# Design review: a minibinder for a DUF4468 domain-containing protein

The target is a DUF4468 domain-containing protein from Bacteroidota.

Target sequence: MKKAIVILSLILTAGLGNLSAQDTKMSKDKKVMMMPNLSNWPEASRMAVKEITGKYGKADAVTKDELIWMNKGIWKKICINKKETKHSFPIEHTDMMQTTISYKVPVDMMDELGKFDGSVTFDRTQGTMSARCDQEGNNFLALNLAHDIITGKKSVEQARTAYGDIVKEKMNGANPVYMQKLTFSTQENAADPDTNTTGLTKEDVMKGIKKSEAK

Starting binder sequence: MTLEDIKEQIENGEDLDDVMYDFFMVLNDDGMSEEDQDYFQYVFQEAMEIDDEEELIQLMQDVLQYFIGRDLEYAIVFLIILALYIDENE

The two are predicted to dock like this:
Amino acid sequence: MKKAIVILSLILTAGLGNLSAQDTKMSKDKKVMMMPNLSNWPEASRMAVKEITGKYGKADAVTKDELIWMNKGIWKKICINKKETKHSFPIEHTDMMQTTISYKVPVDMMDELGKFDGSVTFDRTQGTMSARCDQEGNNFLALNLAHDIITGKKSVEQARTAYGDIVKEKMNGANPVYMQKLTFSTQENAADPDTNTTGLTKEDVMKGIKKSEAK
Amino acid sequence: MTLEDIKEQIENGEDLDDVMYDFFMVLNDDGMSEEDQDYFQYVFQEAMEIDDEEELIQLMQDVLQYFIGRDLEYAIVFLIILALYIDENE
């Protein structure tokens, strides 16, 4: 039914305030998603949104402070924040774009990743690794070097040096493969539910629930 | 992306969720104030909750009046998208 477009056409042809109402009902139960309003966002955050929108299209979720894309290419999640986070490695800049892959970070390598880059994060039980920088290419670089550390191809010191060298190559007009894509495959079934070492059982929990409910 | 691209998307019958999203991105790219972008968002939400034709007429007229003498073309394009959106979601 084209009732609203007919109404608008009448308004536009008859001029403002010169339209008789027709007896039509509109549904009241529809909710609209929030549309992006980036007017007060820092330029770096707006540029990040423009980059990701140009490559992956419309955000799947929008808030006043955050745009989110889910399952775009190799990314499990892309999140761009209004607020910038200062970050001095490899050179002073701000982070606002977090990209997440399915990846199992070995427990023994978690300290090494922290020493490598504070904007590289992980969630063991969900099986994810993320980088947070300002451009997709820099996020690829961080994750590729994190993978090199995890697989023993580079030490933390070697990875931090390579990070700076590759950024310098990019600034000099090169197109380094480490900034174009992941050089490794993401992992399926990366989740790690851990192990029950406590000896607690579901029966123990159910006994506690029954005691609480009886009070 | 430009306002003329939005008009072309409308003419081509593209998905109205995508057209409305792209319209708001055009507002941002063209430097529309936060207040006026928030007003468009408010109107979008209000229009989808209106059950009464007289209220819808008043809402559309209010939008045109608000932008008369400035950015009126944006208001007209917005109302076209909105009207199509309302009609498709009945």

All structures and binding effects described here are predicted by computation, and none has been measured in the laboratory.

## Helix 2 and the loop into helix 4

The first step pairs Y21W in helix 2 with D51T in the loop before helix 4, and predicted binding is essentially unchanged. Binder Tyr21 lies against target Met35, Pro36 and Lys58 and hydrogen-bonds to the Ala59 backbone. Tryptophan gives up that bond but also covers target Thr53 and Val62, which may compensate. Binder Thr51 keeps the main-chain hydrogen bond to target Met26. The starting design remains the incumbent, the best design so far.

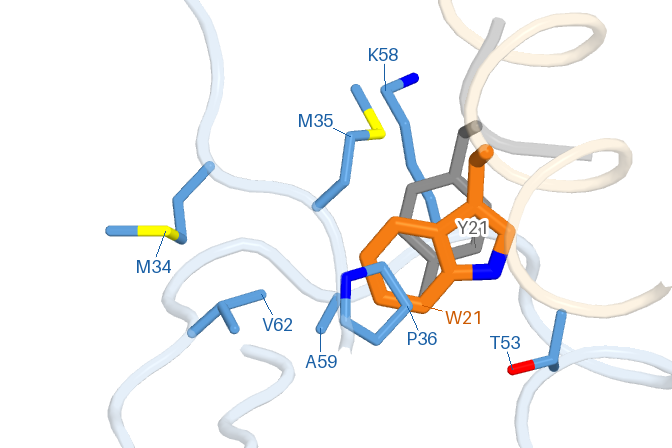
Y21W among target Met35, Pro36, Thr53, Lys58, Ala59 and Val62, with the old side chain gray, the new one orange and target residues blue. The close-ups each come from a single predicted structure, whose polar contacts are dashed; the text counts only contacts that most of the models share.

D51F, in the same loop, performs on a par with the incumbent in silico. Binder Asp51 bonds through its backbone to target Met26 and leans on Lys28, whereas phenylalanine finds no stable partner. The loop's contacts appear dispensable, though rearranged hydrogen bonds at binder Asn28 may offset their loss.

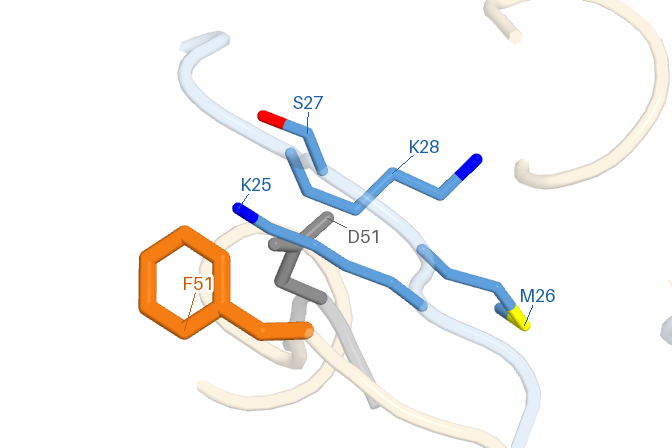
D51F beside target Lys25, Met26, Ser27 and Lys28.

With D51E, computed binding again holds level. Glutamate preserves the charge and the backbone bond to target Met26, and rests against that residue instead of Lys28. Position 51 seems to care little about its side chain, and aspartate stays.

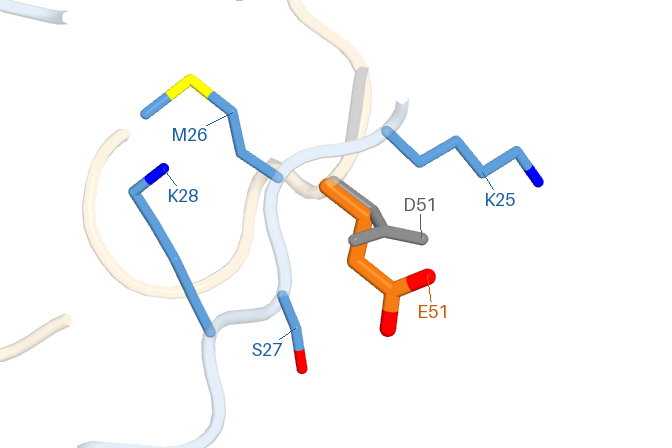
D51E near the target stretch from Lys25 to Lys28.

Combining D52E in the loop with L56V in helix 4 makes no appreciable difference to predicted binding. Neither acid at position 52 engages the target consistently. Binder Leu56 touches target Ala4, while the shorter valine meets Met26, apparently an even exchange. Neither substitution is kept.

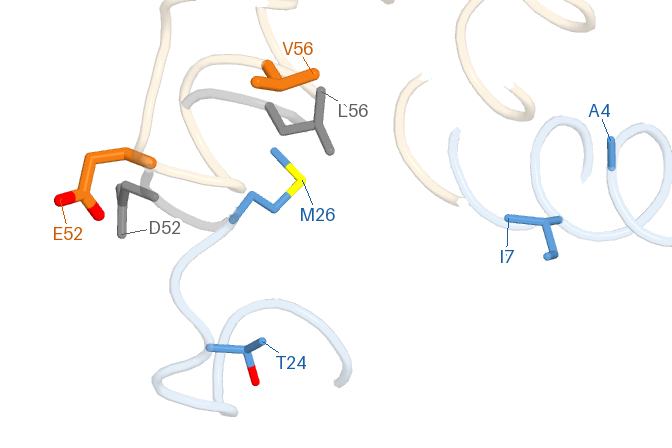
L56V and D52E with target Ala4, Ile7, Thr24 and Met26.

## Helices 3 and 5, and position 21

M32E, in the loop after helix 2, together with E34R in helix 3, underperforms the incumbent in silico and is dropped. Position 32 only grazes target Ser39 in either form. Binder Glu34 hydrogen-bonds to target Asn40 and, through its backbone, to Asn37; arginine merely rests on Asn40. The salt bridge from binder Asp38 to target Lys64 also disappears. The lost bonds at position 34 are a plausible cause, but the step does not separate the substitutions.

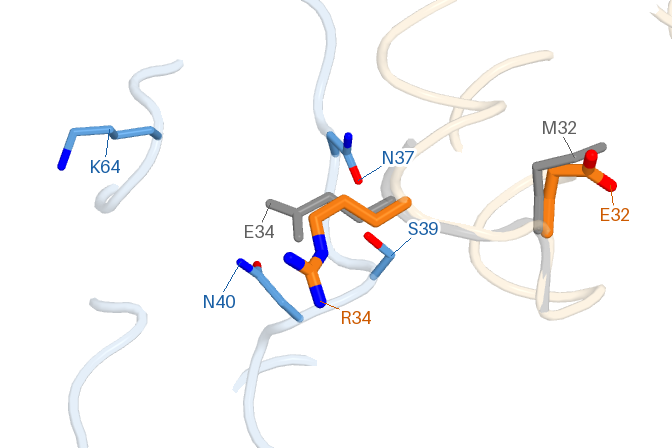
E34R and M32E with target Asn37, Ser39, Asn40 and Lys64.

Near the end of helix 5, D87E leaves modelled binding about where it is. Binder Asp87 hydrogen-bonds to the backbone of target Lys3, Ala4 and Ile5, as aspartates often do at the start of a helix. The longer glutamate contacts target Lys2 instead. The contacts do not explain why losing those bonds costs so little, and the incumbent stands.

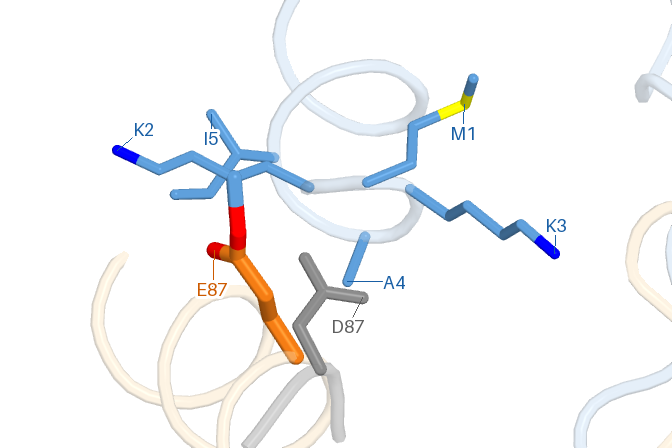
D87E beside the target's opening residues, Met1 to Ile5.

Y21L, in helix 2, is predicted to diminish binding sharply, so tyrosine stays. The variant cannot be placed reliably on the target, leaving its contacts unknown. Leucine lacks both the ring that lies on target Met35, Pro36 and Lys58 and the hydroxyl available to Ala59. Since tryptophan is tolerated without the Ala59 bond, the broad aromatic surface is probably the greater loss.

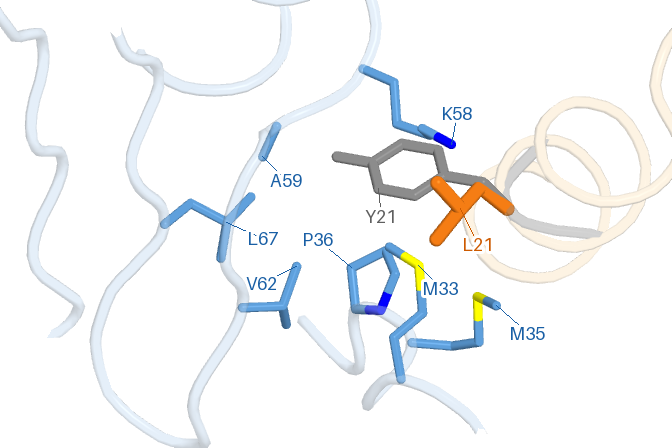
Y21L laid onto the earlier design's pose, among target Met35, Pro36, Lys58, Ala59 and Val62.

In helix 3, Q45L underperforms in silico and is not carried forward. Glutamine and leucine both sit against target Val32, and binder Ile68 gains a contact with target Leu16. A nonpolar side chain might seem well suited to valine, and these contacts offer no clear reason for the decline.

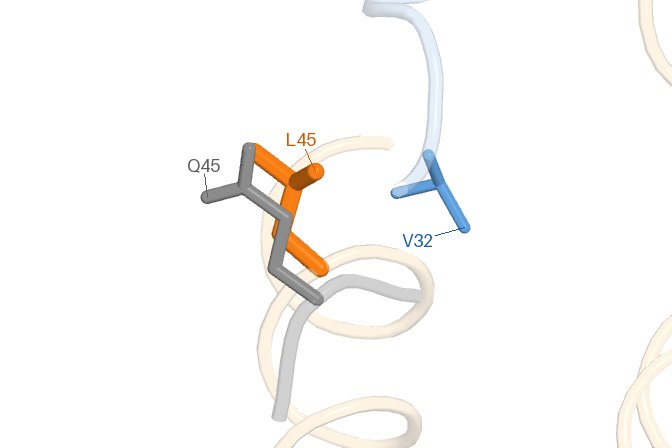
Q45L next to target Val32.

I86E, in helix 5, roughly matches the incumbent in silico. Binder Ile86 has nonpolar contacts with target Ala4 and Met26, which glutamate trades for a salt bridge to Lys28. The binder shifts and loses some contacts with target Ile5, Ile7 and Leu16. Gains and losses may cancel, and isoleucine is retained.

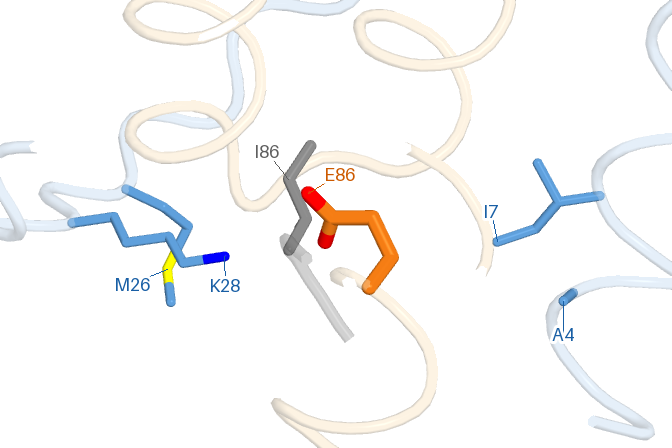
I86E with target Ala4, Ile7, Met26 and Lys28.

## Along helix 2 and the end of helix 4

M25L, in helix 2, is predicted to boost binding. Binder Met25 touches target Pro36 and Leu38, while leucine touches Pro36 and Thr53. Nearby, binder Tyr21 leaves target Met35 and gains both packing and a hydrogen bond with Thr53. Target Lys58 loses its salt bridge to binder Asp18 but meets Asp17. The branched, less flexible leucine may seat this helix better against target Thr53. This variant becomes the incumbent.

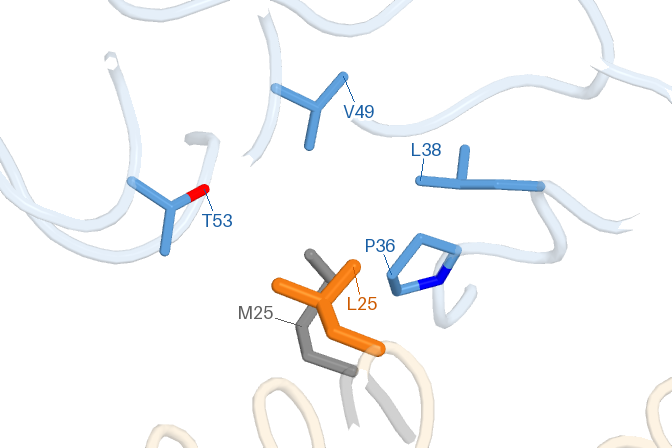
M25L among target Pro36, Leu38, Val49 and Thr53.

Q65R, in helix 4, has little effect on computed binding and is set aside. Binder Gln65 only brushes target Leu16, and arginine makes no lasting contact, consistent with a peripheral position. Backbone-directed bonds from binder Asp51 and Glu53 to target Met26 and Gln22 lapse without evident cost.

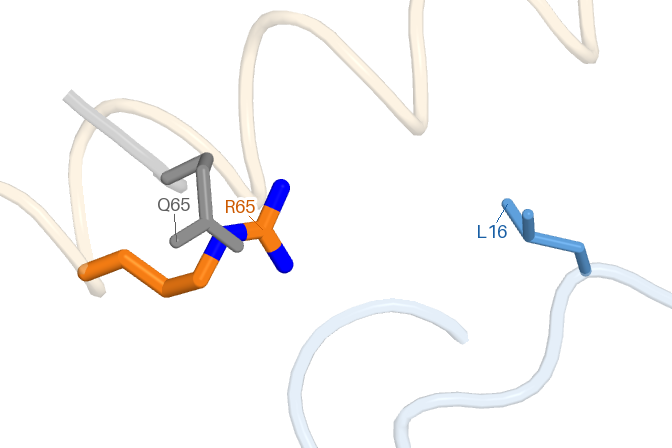
Q65R near target Leu16.

The next step combines N28S in helix 2 with Q65R and outperforms the incumbent in silico. Binder Asn28 rests on target Leu38 and bonds to the Ser39 backbone; serine keeps the packing and bonds to the backbone of Leu38 itself. Binder Arg65 only skims target Gly15 and Gly17, and binder Asp18 regains its salt bridge. Because Q65R alone is neutral, serine is the likelier contributor, perhaps because its short side chain fits close to the target's main chain. Both substitutions enter the incumbent.

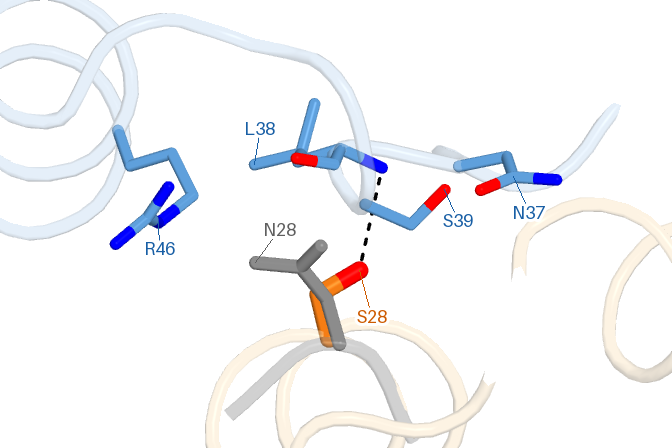
N28S with target Asn37, Leu38, Ser39 and Arg46.

Earlier in helix 2, D18V is predicted to be neutral and is not adopted. Valine replaces the salt bridge to target Lys58 with packing against the same residue. Lysine offers a hydrocarbon stem as well as a charged tip, which may be why either partner serves.

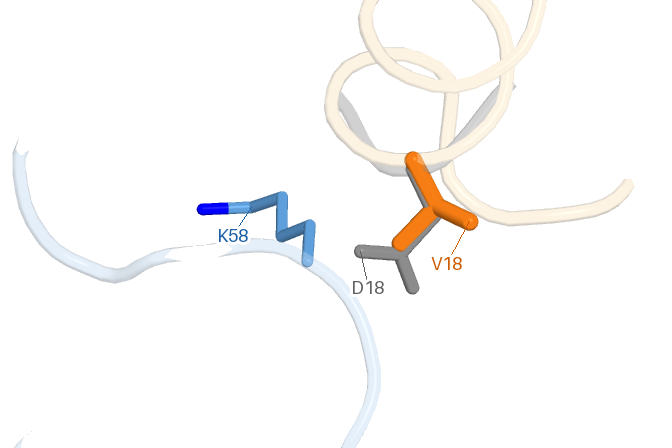
D18V beside target Lys58.

## Helix 3 and the surface around target Pro36

Q37I and Q41N, both in helix 3, are together predicted to boost binding. Binder Ile37 lies against target Asn37, as the glutamine does. Binder Asn41 preserves the hydrogen bond to the target's Met35 backbone, with its packing moving from Met34 to Met35. Binder Ser28 and Met32 also gain bonds to target Ser39. Shorter side chains may let this target loop settle closer, but neither substitution can be credited alone. Both are carried forward.

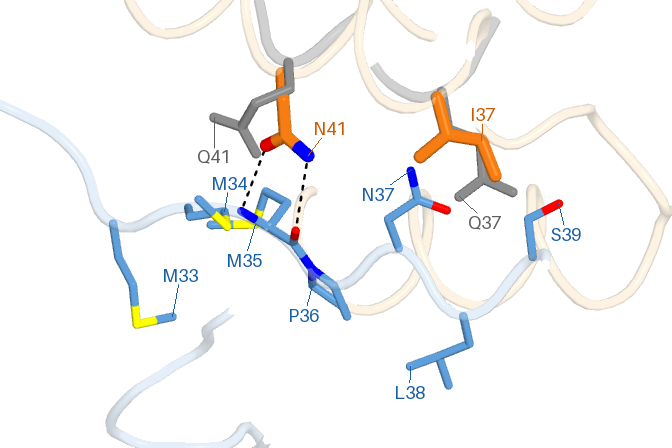
Q41N and Q37I along the target loop from Met33 to Ser39.

Back in helix 2, Y21E underperforms the incumbent by a wide margin in silico and is discarded. Binder Tyr21 now contacts target Pro36, Thr53, Lys58 and Ala59, hydrogen-bonding to Thr53 and the Ala59 backbone. Glutamate retains only the contacts with Pro36 and Lys58 and forms no salt bridge. As with leucine, the missing ring is a likely cause, possibly compounded by placing a charge on a partly nonpolar surface.

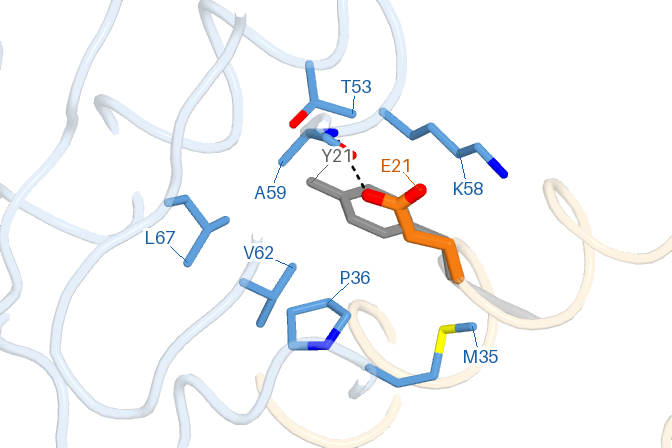
Y21E among target Met35, Pro36, Thr53, Lys58 and Ala59.

## The rim of the interface

With E49Q in helix 3, modelled binding stays much the same. Binder Glu49 has no regular partner, whereas glutamine hydrogen-bonds to the backbone of target Lys30. Such a bond may gain little over one to water, and the incumbent is unchanged.

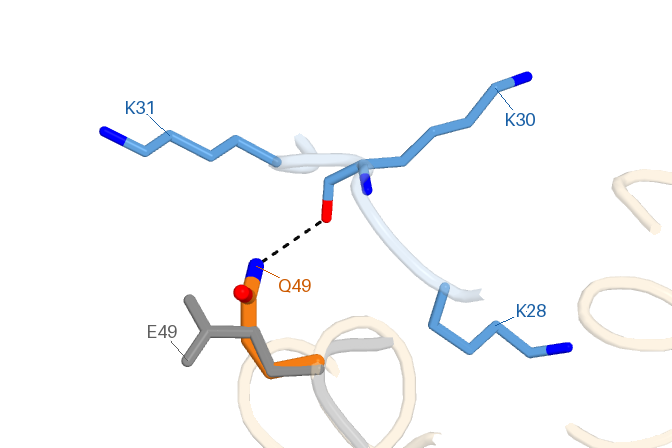
E49Q near target Lys28, Lys30 and Lys31.

I68L, in the loop after helix 4, and Y85F, in helix 5, together tie with the incumbent in silico. Position 68 loses a glancing contact with target Leu16. Binder Phe85 keeps the tyrosine's contact with target Val32 and adds Lys30, suggesting that the hydroxyl is unnecessary. Neither substitution is retained.

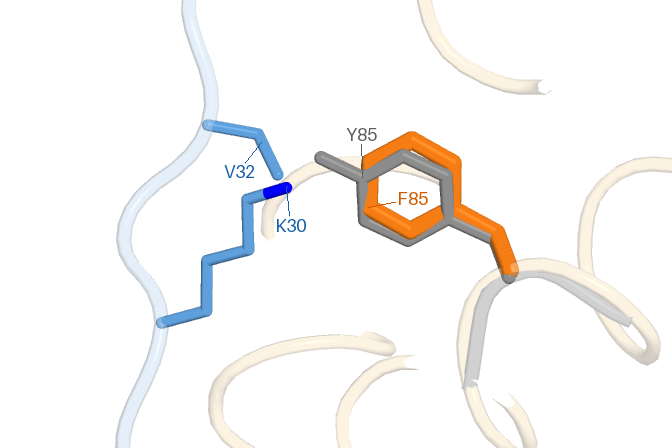
Y85F with target Lys30 and Val32.

M32R, in the loop after helix 2, is predicted neither to boost nor to diminish binding. Binder Met32 bonds through its backbone to target Ser39, which arginine scarcely reaches. That bond seems to contribute little by itself, and methionine stays.

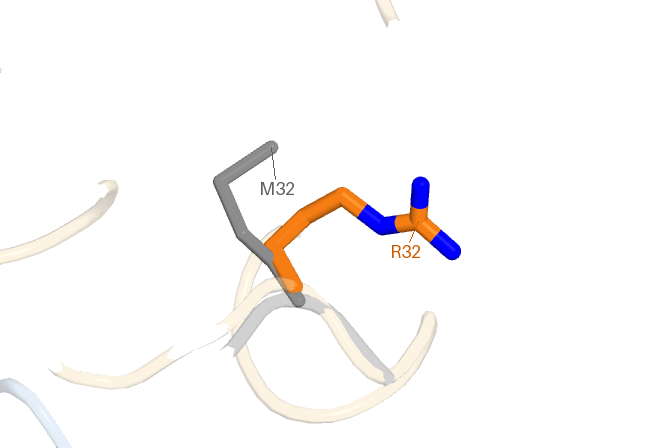
M32R in its binder loop, with no target residue close enough to be drawn.

## The whole interface

The best design overall carries M25L, N28S, Q37I, Q41N and Q65R. It far outperforms the starting design in silico, and its interface is modelled with confidence.

Final binder sequence: MTLEDIKEQIENGEDLDDVMYDFFLVLSDDGMSEEDIDYFNYVFQEAMEIDDEEELIQLMQDVLRYFIGRDLEYAIVFLIILALYIDENE

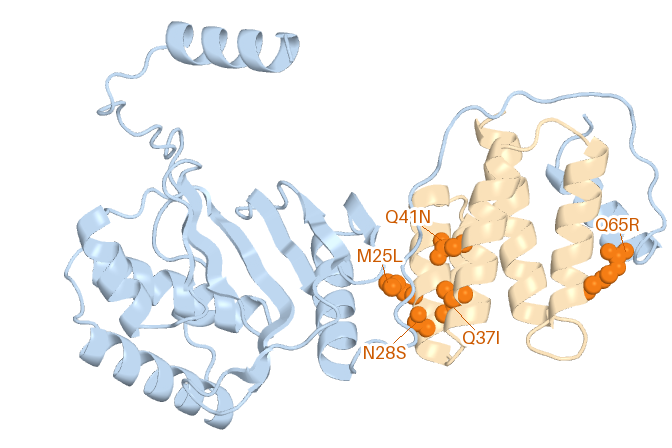
The final complex, with the target pale blue, the binder pale orange and side chains that differ from the start as orange spheres.

The predictions favor a binder that holds the target loop from Met35 to Asn40 along with nearby Thr53, Lys58 and Ala59. On binder helix 2, that means a large aromatic residue at 21, leucine at 25 and probably a small hydrogen-bonding residue such as serine at 28. On helix 3, they favor Ile37 with Asn41, glutamine over leucine at 45 and, less certainly, glutamate at 34.

Binder Met60, Leu64, Ile76, Leu79, Ile80 and Leu84 provide a nonpolar face for target Ile5, Leu8, Ile11 and Leu12, though no step tests them. Binder positions 18, 49, 51 and 65 tolerate the changes tried, and a new polar contact at the rim does not by itself improve predicted binding. The changes to avoid are Q45L, the pairing of M32E with E34R and, above all, removing the aromatic ring at position 21.